# Notebook: an antibody Fv against a DUF2726 domain-containing protein

The target was a DUF2726 domain-containing protein from *Paenibacillus*, possibly a single domain of it. The binder was an antibody Fv, a heavy and a light variable domain.

Target sequence: MWTLLSELLNQDDKYNNLIFTTQVYLKNLLNNTAKLNDEELSYVKHNSSVDFVIYYKLNKQPLLVIEVDGFSYHENNVQQSRRDVLKNGILKKYDLPLLRLATTGSNEEEKIKNELDKVLMGG

Starting binder, heavy then light: VH: EVQLVESGGDLVKPGGSLKLSCAASRFDFSFFYMSWVRQTPDKRLEWVATINGDSNKKYYPDSVKGRFTISRDNAKNTLYLQMSSLRSEDTAMYYCARIFKGRLQYWGQGTSVTVSS VL: DVVMTQTPLSLPVSLGDQASISCRSSQSLLDSDGDTYLHWYLQKPGQSPKVLMYKVSNRASGVSDRFSGSGSGTDFTLKISRVEAEDLGVYFCSQVHNKKITFGAGTKLELK

Every structure and every binding outcome below was computed; none was measured. Numbering is sequential along each chain.

The modelled site on the target combined a greasy patch (L18, Y56, L63, L120, M121) with charged residues (K14, K92, D95, D117, K118) and a glycine tail, G122 and G123. In the starting design, heavy F31 and F100 covered the greasy patch, and heavy Y33 reached D117, L120 and M121. Heavy K101 paired with target D95, while light D31 and D33 faced target K118. Each variant below was compared with the reference, meaning the best design so far.

## 1. Light V96→T

Given light V96→T, in CDR-L3, the binder was predicted to bind the target no differently. The reference stayed as it was. Valine had packed on target G123; threonine made only slight contact with M121, G122 and G123. The two side chains are similar in size, which may be why the swap cost so little. Elsewhere, heavy F32 gained packing on target Y56, and heavy F100 on V119.

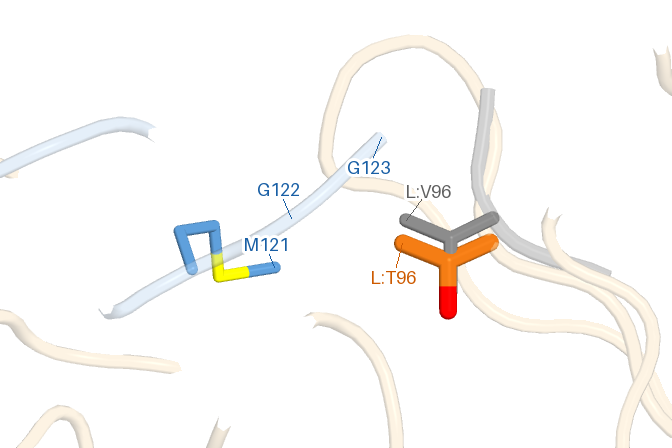
Light V96→T with target M121, G122 and G123; the old side chain is gray, the new one orange and the target's residues blue. In every panel, a dashed line is a polar contact in that particular model; the discussion ignores those that don't recur across predictions.

## 2. Heavy F100→L, light D31→S and light K99→G

Together, heavy F100→L (CDR-H3), light D31→S (CDR-L1) and light K99→G (CDR-L3) probably impaired binding, by the computation. The reference was kept. Leucine held L120 but lost the phenylalanine's packing on Q61 and L63. Light S31 no longer had the salt bridge to target K118, and light D33 lost its own. Light G99 gave up a hydrogen bond to the backbone of G122 and most of its contact with M121. Losing charged partners for K118 is a plausible cause, but the three changes cannot be separated here.

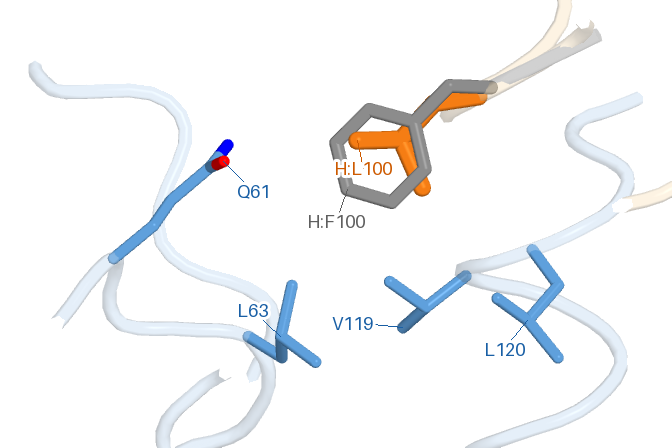
Heavy F100→L with target Q61, L63, V119 and L120.

## 3. Heavy F31→Q

According to the prediction, heavy F31→Q, in CDR-H1, made the binder far worse at holding the target. The change was dropped. Phenylalanine had packed on target L18, Y56 and L120. With glutamine, the model could not settle on a way for the binder to sit against the target, so there were no new contacts to read. A likely reason is that a polar side chain is a poor replacement for an aromatic one in a greasy pocket.

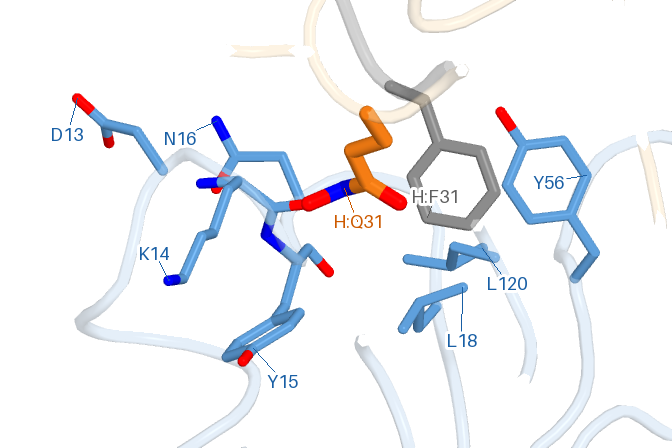
Heavy F31→Q with target D13, K14, Y15, N16, L18, Y56 and L120.

## 4. Heavy D28→T, light D35→N and light V96→T

The set of heavy D28→T, light D35→N and light V96→T appeared strongly detrimental to binding in the model. None was carried forward. In the reference, heavy D28 (CDR-H1) hydrogen-bonded to target N17, and light D35 (CDR-L1) formed a salt bridge with K92 while lying close to the like-charged D95. The variant gave no trustworthy placement, so the fate of these contacts is unknown. Light V96→T had made no difference alone, which shifts suspicion to the other two changes or to the combination. Asparagine cannot supply the charge that light D35 offered K92, but that is only a possible contributor.

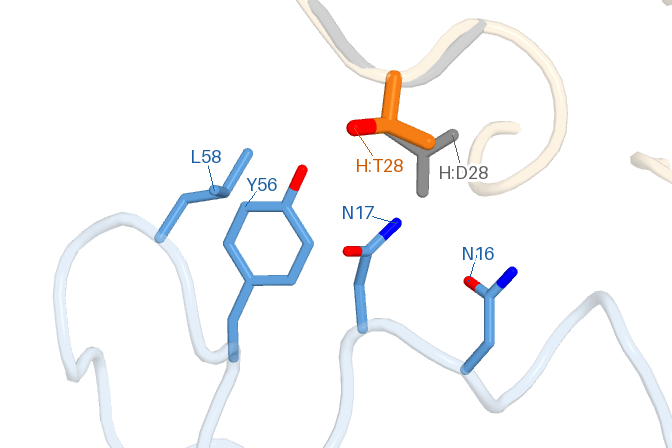
Heavy D28→T with target N16, N17, Y56 and L58, the variant laid onto the earlier design's pose.

## 5. Heavy I99→V, light D31→E and light D33→Y

The changes heavy I99→V, light D31→E and light D33→Y, taken together, seemed to hurt predicted binding. The reference stood. Heavy V99 (CDR-H3) still packed on target M121, as isoleucine had. In CDR-L1, light E31 kept the negative charge but found no lasting partner, and light Y33 only grazed target E115, so both salt bridges to K118 disappeared. Light D35 also lost its salt bridge to K92, although light K99 gained one with D117. The lost charge pairing probably mattered, though no single change can be blamed.

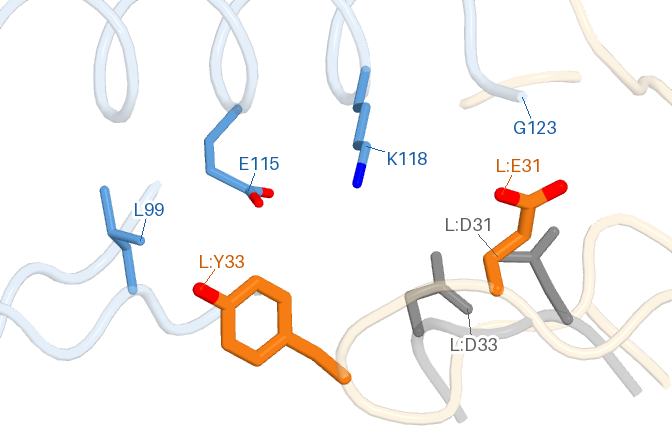
Light D33→Y and light D31→E with target L99, E115, K118 and G123.

## 6. Light N58→Y

When light N58→Y was applied, in CDR-L2, contact with the target was expected to strengthen. Tyrosine was kept, and this variant became the reference. Asparagine had made only slight contact with target K35. Tyrosine packed on D95 and hydrogen-bonded to the backbone of K92. Its larger side chain, able to pack and hydrogen-bond at once, likely explains the gain. Heavy K101 also picked up packing on P97, and light D35 no longer sat close to the like-charged D95.

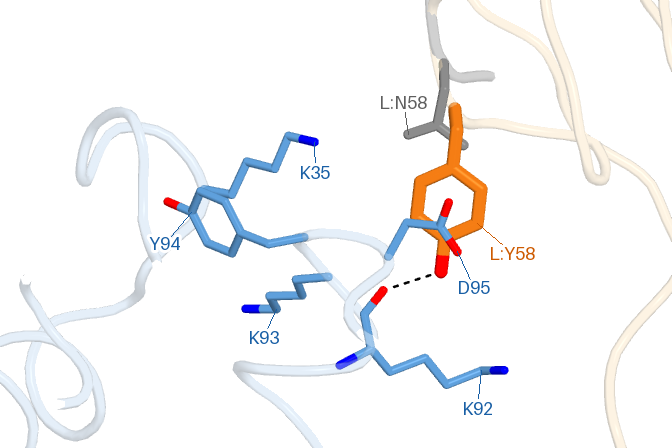
Light N58→Y with target K35, K92, K93, Y94 and D95.

## 7. Heavy S30→N

Given heavy S30→N, in CDR-H1, the binder would likely bind the target no differently. The reference kept its serine. Serine had no steady partner on the target, and asparagine came only lightly against D13. So slight a contact offers little reason to expect a change.

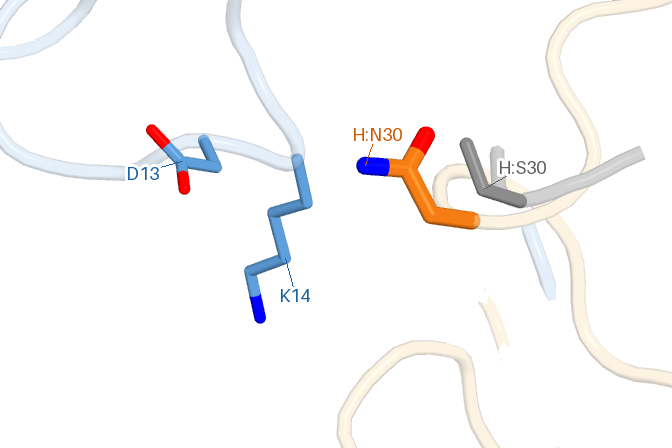
Heavy S30→N with target D13 and K14.

## 8. Heavy I99→F

Heavy I99→F, in CDR-H3, probably impaired binding severely, according to the model. Isoleucine stayed. It had packed on target M121, and the phenylalanine variant had no reliable modelled position. The bulkier aromatic ring may not fit in this space; the smaller valine, tried earlier among other changes, had kept the M121 contact.

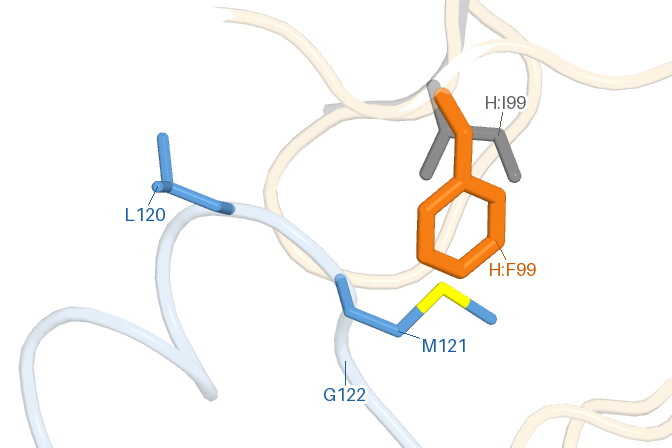
Heavy I99→F with target L120, M121 and G122, the variant laid onto the earlier design's pose.

## 9. Heavy T50→I, heavy G102→V and light Y37→D

According to the prediction, heavy T50→I, heavy G102→V and light Y37→D together made the binder far worse at holding the target. All three were dropped. Heavy T50 (CDR-H2) had packed on target M121, heavy G102 (CDR-H3) had paired backbone to backbone with M121, and light Y37 (CDR-L1) had packed on G122 and G123. The variant's pose was too uncertain to show which contact failed. Replacing an aromatic ring with a small charged side chain removes packing surface from the glycine tail, but the other two changes could matter as much.

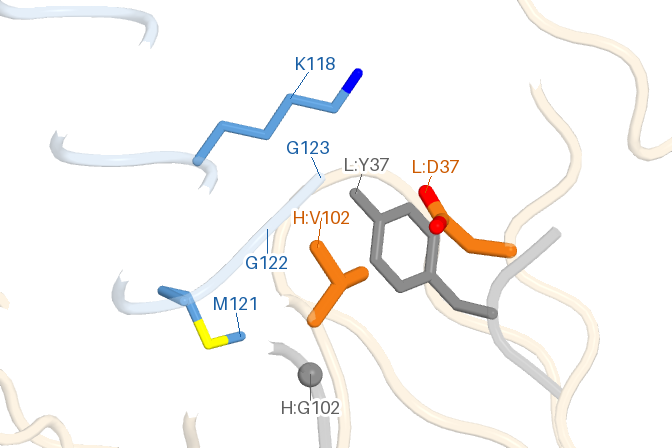
Heavy G102→V and light Y37→D with target K118, M121, G122 and G123.

## 10. Heavy K101→R

Heavy K101→R, in CDR-H3, appeared beneficial to binding in the computation. Arginine was carried forward in a new reference. It preserved what lysine had done: a salt bridge with target D95, a hydrogen bond to that residue's backbone, and packing on D95, P97 and V119. The loop's backbone pairing, previously with V119, now included L120 too. Keeping the positive charge beside D95 fits this result, though the contacts changed too little to explain the gain fully.

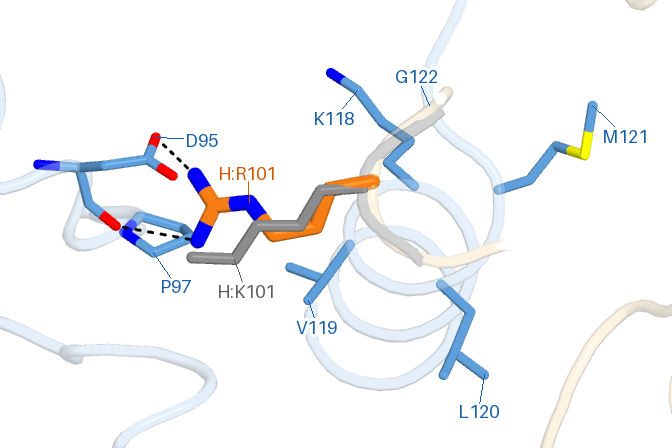
Heavy K101→R with target D95, P97, K118, V119, L120, M121 and G122.

## 11. Heavy D28→A, heavy S30→N and heavy F100→L

The joint change of heavy D28→A, heavy S30→N and heavy F100→L seemed to help predicted binding. All three entered the new reference. Heavy A28 lost the aspartate side chain's hydrogen bond to Y56 but still packed on N17 and Y56, with its backbone hydrogen-bonded to Y56. Heavy N30 now hydrogen-bonded to the backbone of D13. Heavy L100 kept L120 and gave up L63 and V119. The N30 bond may have contributed, but S30→N alone had done nothing in an earlier reference, so the credit stays shared.

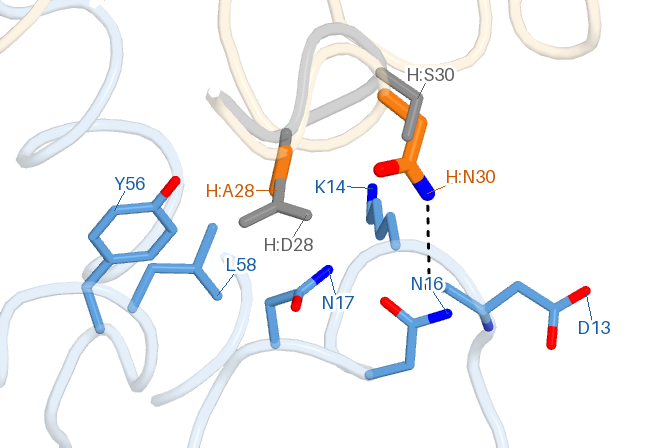
Heavy D28→A and heavy S30→N with target D13, K14, N16, N17, Y56 and L58.

## 12. Light D31→S

When light D31→S was applied, in CDR-L1, predicted contact with the target was expected to persist unchanged. The reference kept aspartate. In this reference the residue no longer bridged to K118 and merely grazed G123; serine had no steady contact. With no charge pair left to lose, a neutral result is unsurprising.

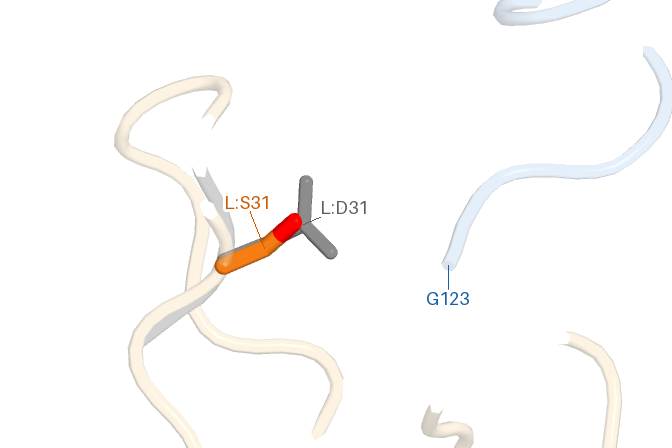
Light D31→S with target G123.

## 13. Heavy F31→R

Given heavy F31→R, the binder would likely bind the target much worse. Phenylalanine was retained. It now packed on target Y15, L18, Y56, L63 and L120, and the arginine variant yielded no dependable pose. As with glutamine, the probable problem is a polar side chain, here also charged, where a greasy ring had been.

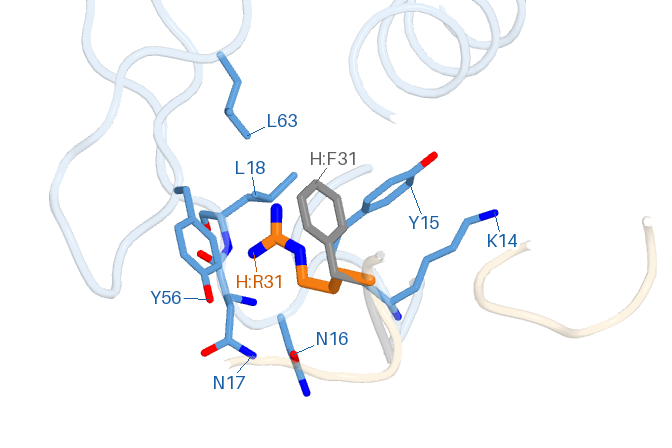
Heavy F31→R with target K14, Y15, N16, N17, L18, Y56 and L63, the variant laid onto the earlier design's pose.

## 14. Heavy S55→G

Heavy S55→G, in CDR-H2, probably made no difference to binding, by the model's estimate. The reference was unchanged. Neither residue steadily touched the target, which fits the outcome. Nearby heavy D54 moved close to the like-charged D12, with no visible penalty.

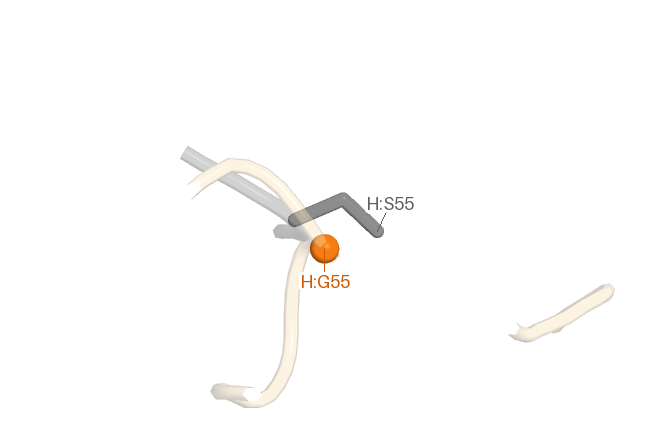
Heavy S55→G, with no target residue close enough to be drawn.

## 15. Heavy F27→Y, heavy A28→G and light D31→I

According to the prediction, heavy F27→Y, heavy A28→G and light D31→I together made the binder worse at holding the target. None was kept. Heavy Y27 gained packing on L58 and a backbone hydrogen bond to Y56, and light I31 packed on G123. Against that, heavy G28 lost alanine's packing on N17 and Y56, while light Y37 and V96 lost theirs on G123. Glycine's missing side chain may account for part of the loss, but the changes were not tested apart.

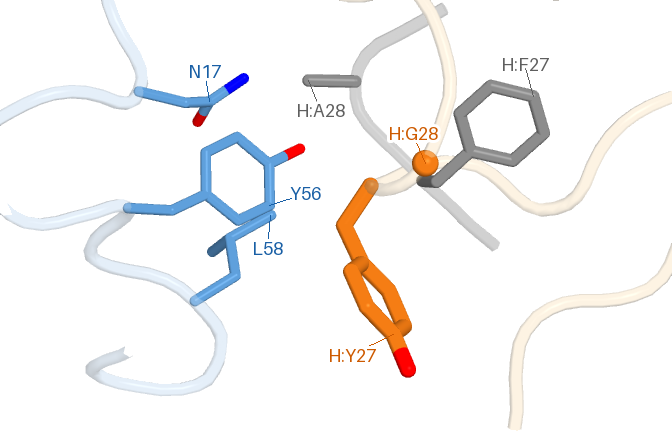
Heavy A28→G and heavy F27→Y with target N17, Y56 and L58.

## 16. Heavy Y33→L

Heavy Y33→L, in CDR-H1, appeared severely detrimental to binding in the model. Tyrosine stayed. It had hydrogen-bonded to target D117 while packing on D117, L120 and M121. The leucine variant could not be placed with confidence. Leucine is greasy but cannot hydrogen-bond through its side chain, a likely reason for the loss.

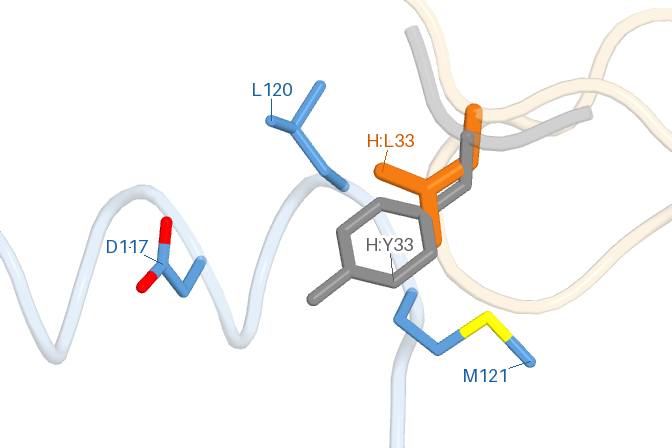
Heavy Y33→L with target D117, L120 and M121.

## 17. Light D35→N

The light D35→N change seemed to do nothing to predicted binding. The reference kept aspartate. By this stage the residue had no steady contact with the target, and neither did asparagine, so losing the charge had no evident consequence.

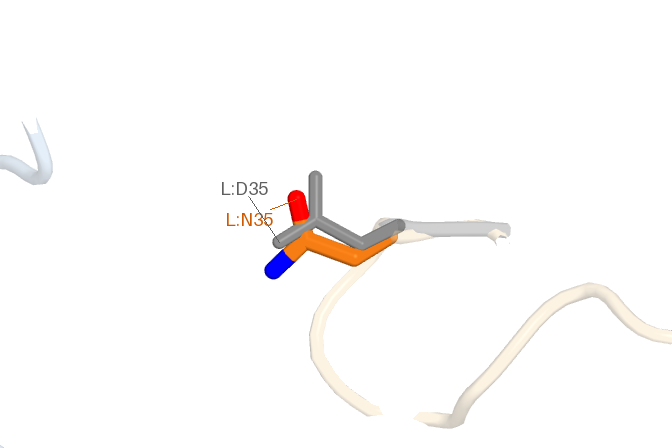
Light D35→N, with no target residue close enough to be drawn.

## The final design

The overall best was the variant from trial 11, predicted to bind far better than the start. It carried light Y58 and heavy R101, A28, N30 and L100.

Final binder, heavy then light: VH: EVQLVESGGDLVKPGGSLKLSCAASRFAFNFFYMSWVRQTPDKRLEWVATINGDSNKKYYPDSVKGRFTISRDNAKNTLYLQMSSLRSEDTAMYYCARILRGRLQYWGQGTSVTVSS VL: DVVMTQTPLSLPVSLGDQASISCRSSQSLLDSDGDTYLHWYLQKPGQSPKVLMYKVSYRASGVSDRFSGSGSGTDFTLKISRVEAEDLGVYFCSQVHNKKITFGAGTKLELK

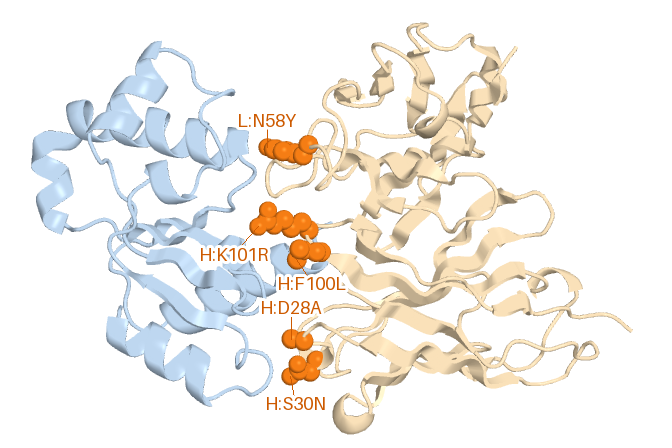
The whole final complex, with the target pale blue, the binder pale orange and the side chains that differ from the start shown as orange spheres.

## What this target wants from a binder

The predictions favored an aromatic residue at heavy 31, set into the greasy patch around target L18, Y56 and L120; both polar replacements failed badly. They favored tyrosine at heavy 33, where it can pack and also hydrogen-bond to D117. At heavy 99, a modest greasy side chain suited M121, and phenylalanine did not.

Around target D95, a positive charge at heavy 101 worked, with arginine predicted better than lysine, and tyrosine at light 58 added packing and a hydrogen bond to K92's backbone. Heavy A28, N30 and L100 were favored only as a set. Leucine at heavy 100 had also appeared in a losing combination, so its own effect is unresolved.

Light 31, 35 and 96 tolerated single changes, but the light 31 and 35 tests came after their salt bridges had gone. Heavy 55 was tolerant too. Heavy T50 and G102 and light Y37 are best left alone, with the caution that they were changed only together. Heavy K57 and D54 and light K55 formed salt bridges with target D117, K14 and D95, but were never varied, so their importance remains a guess.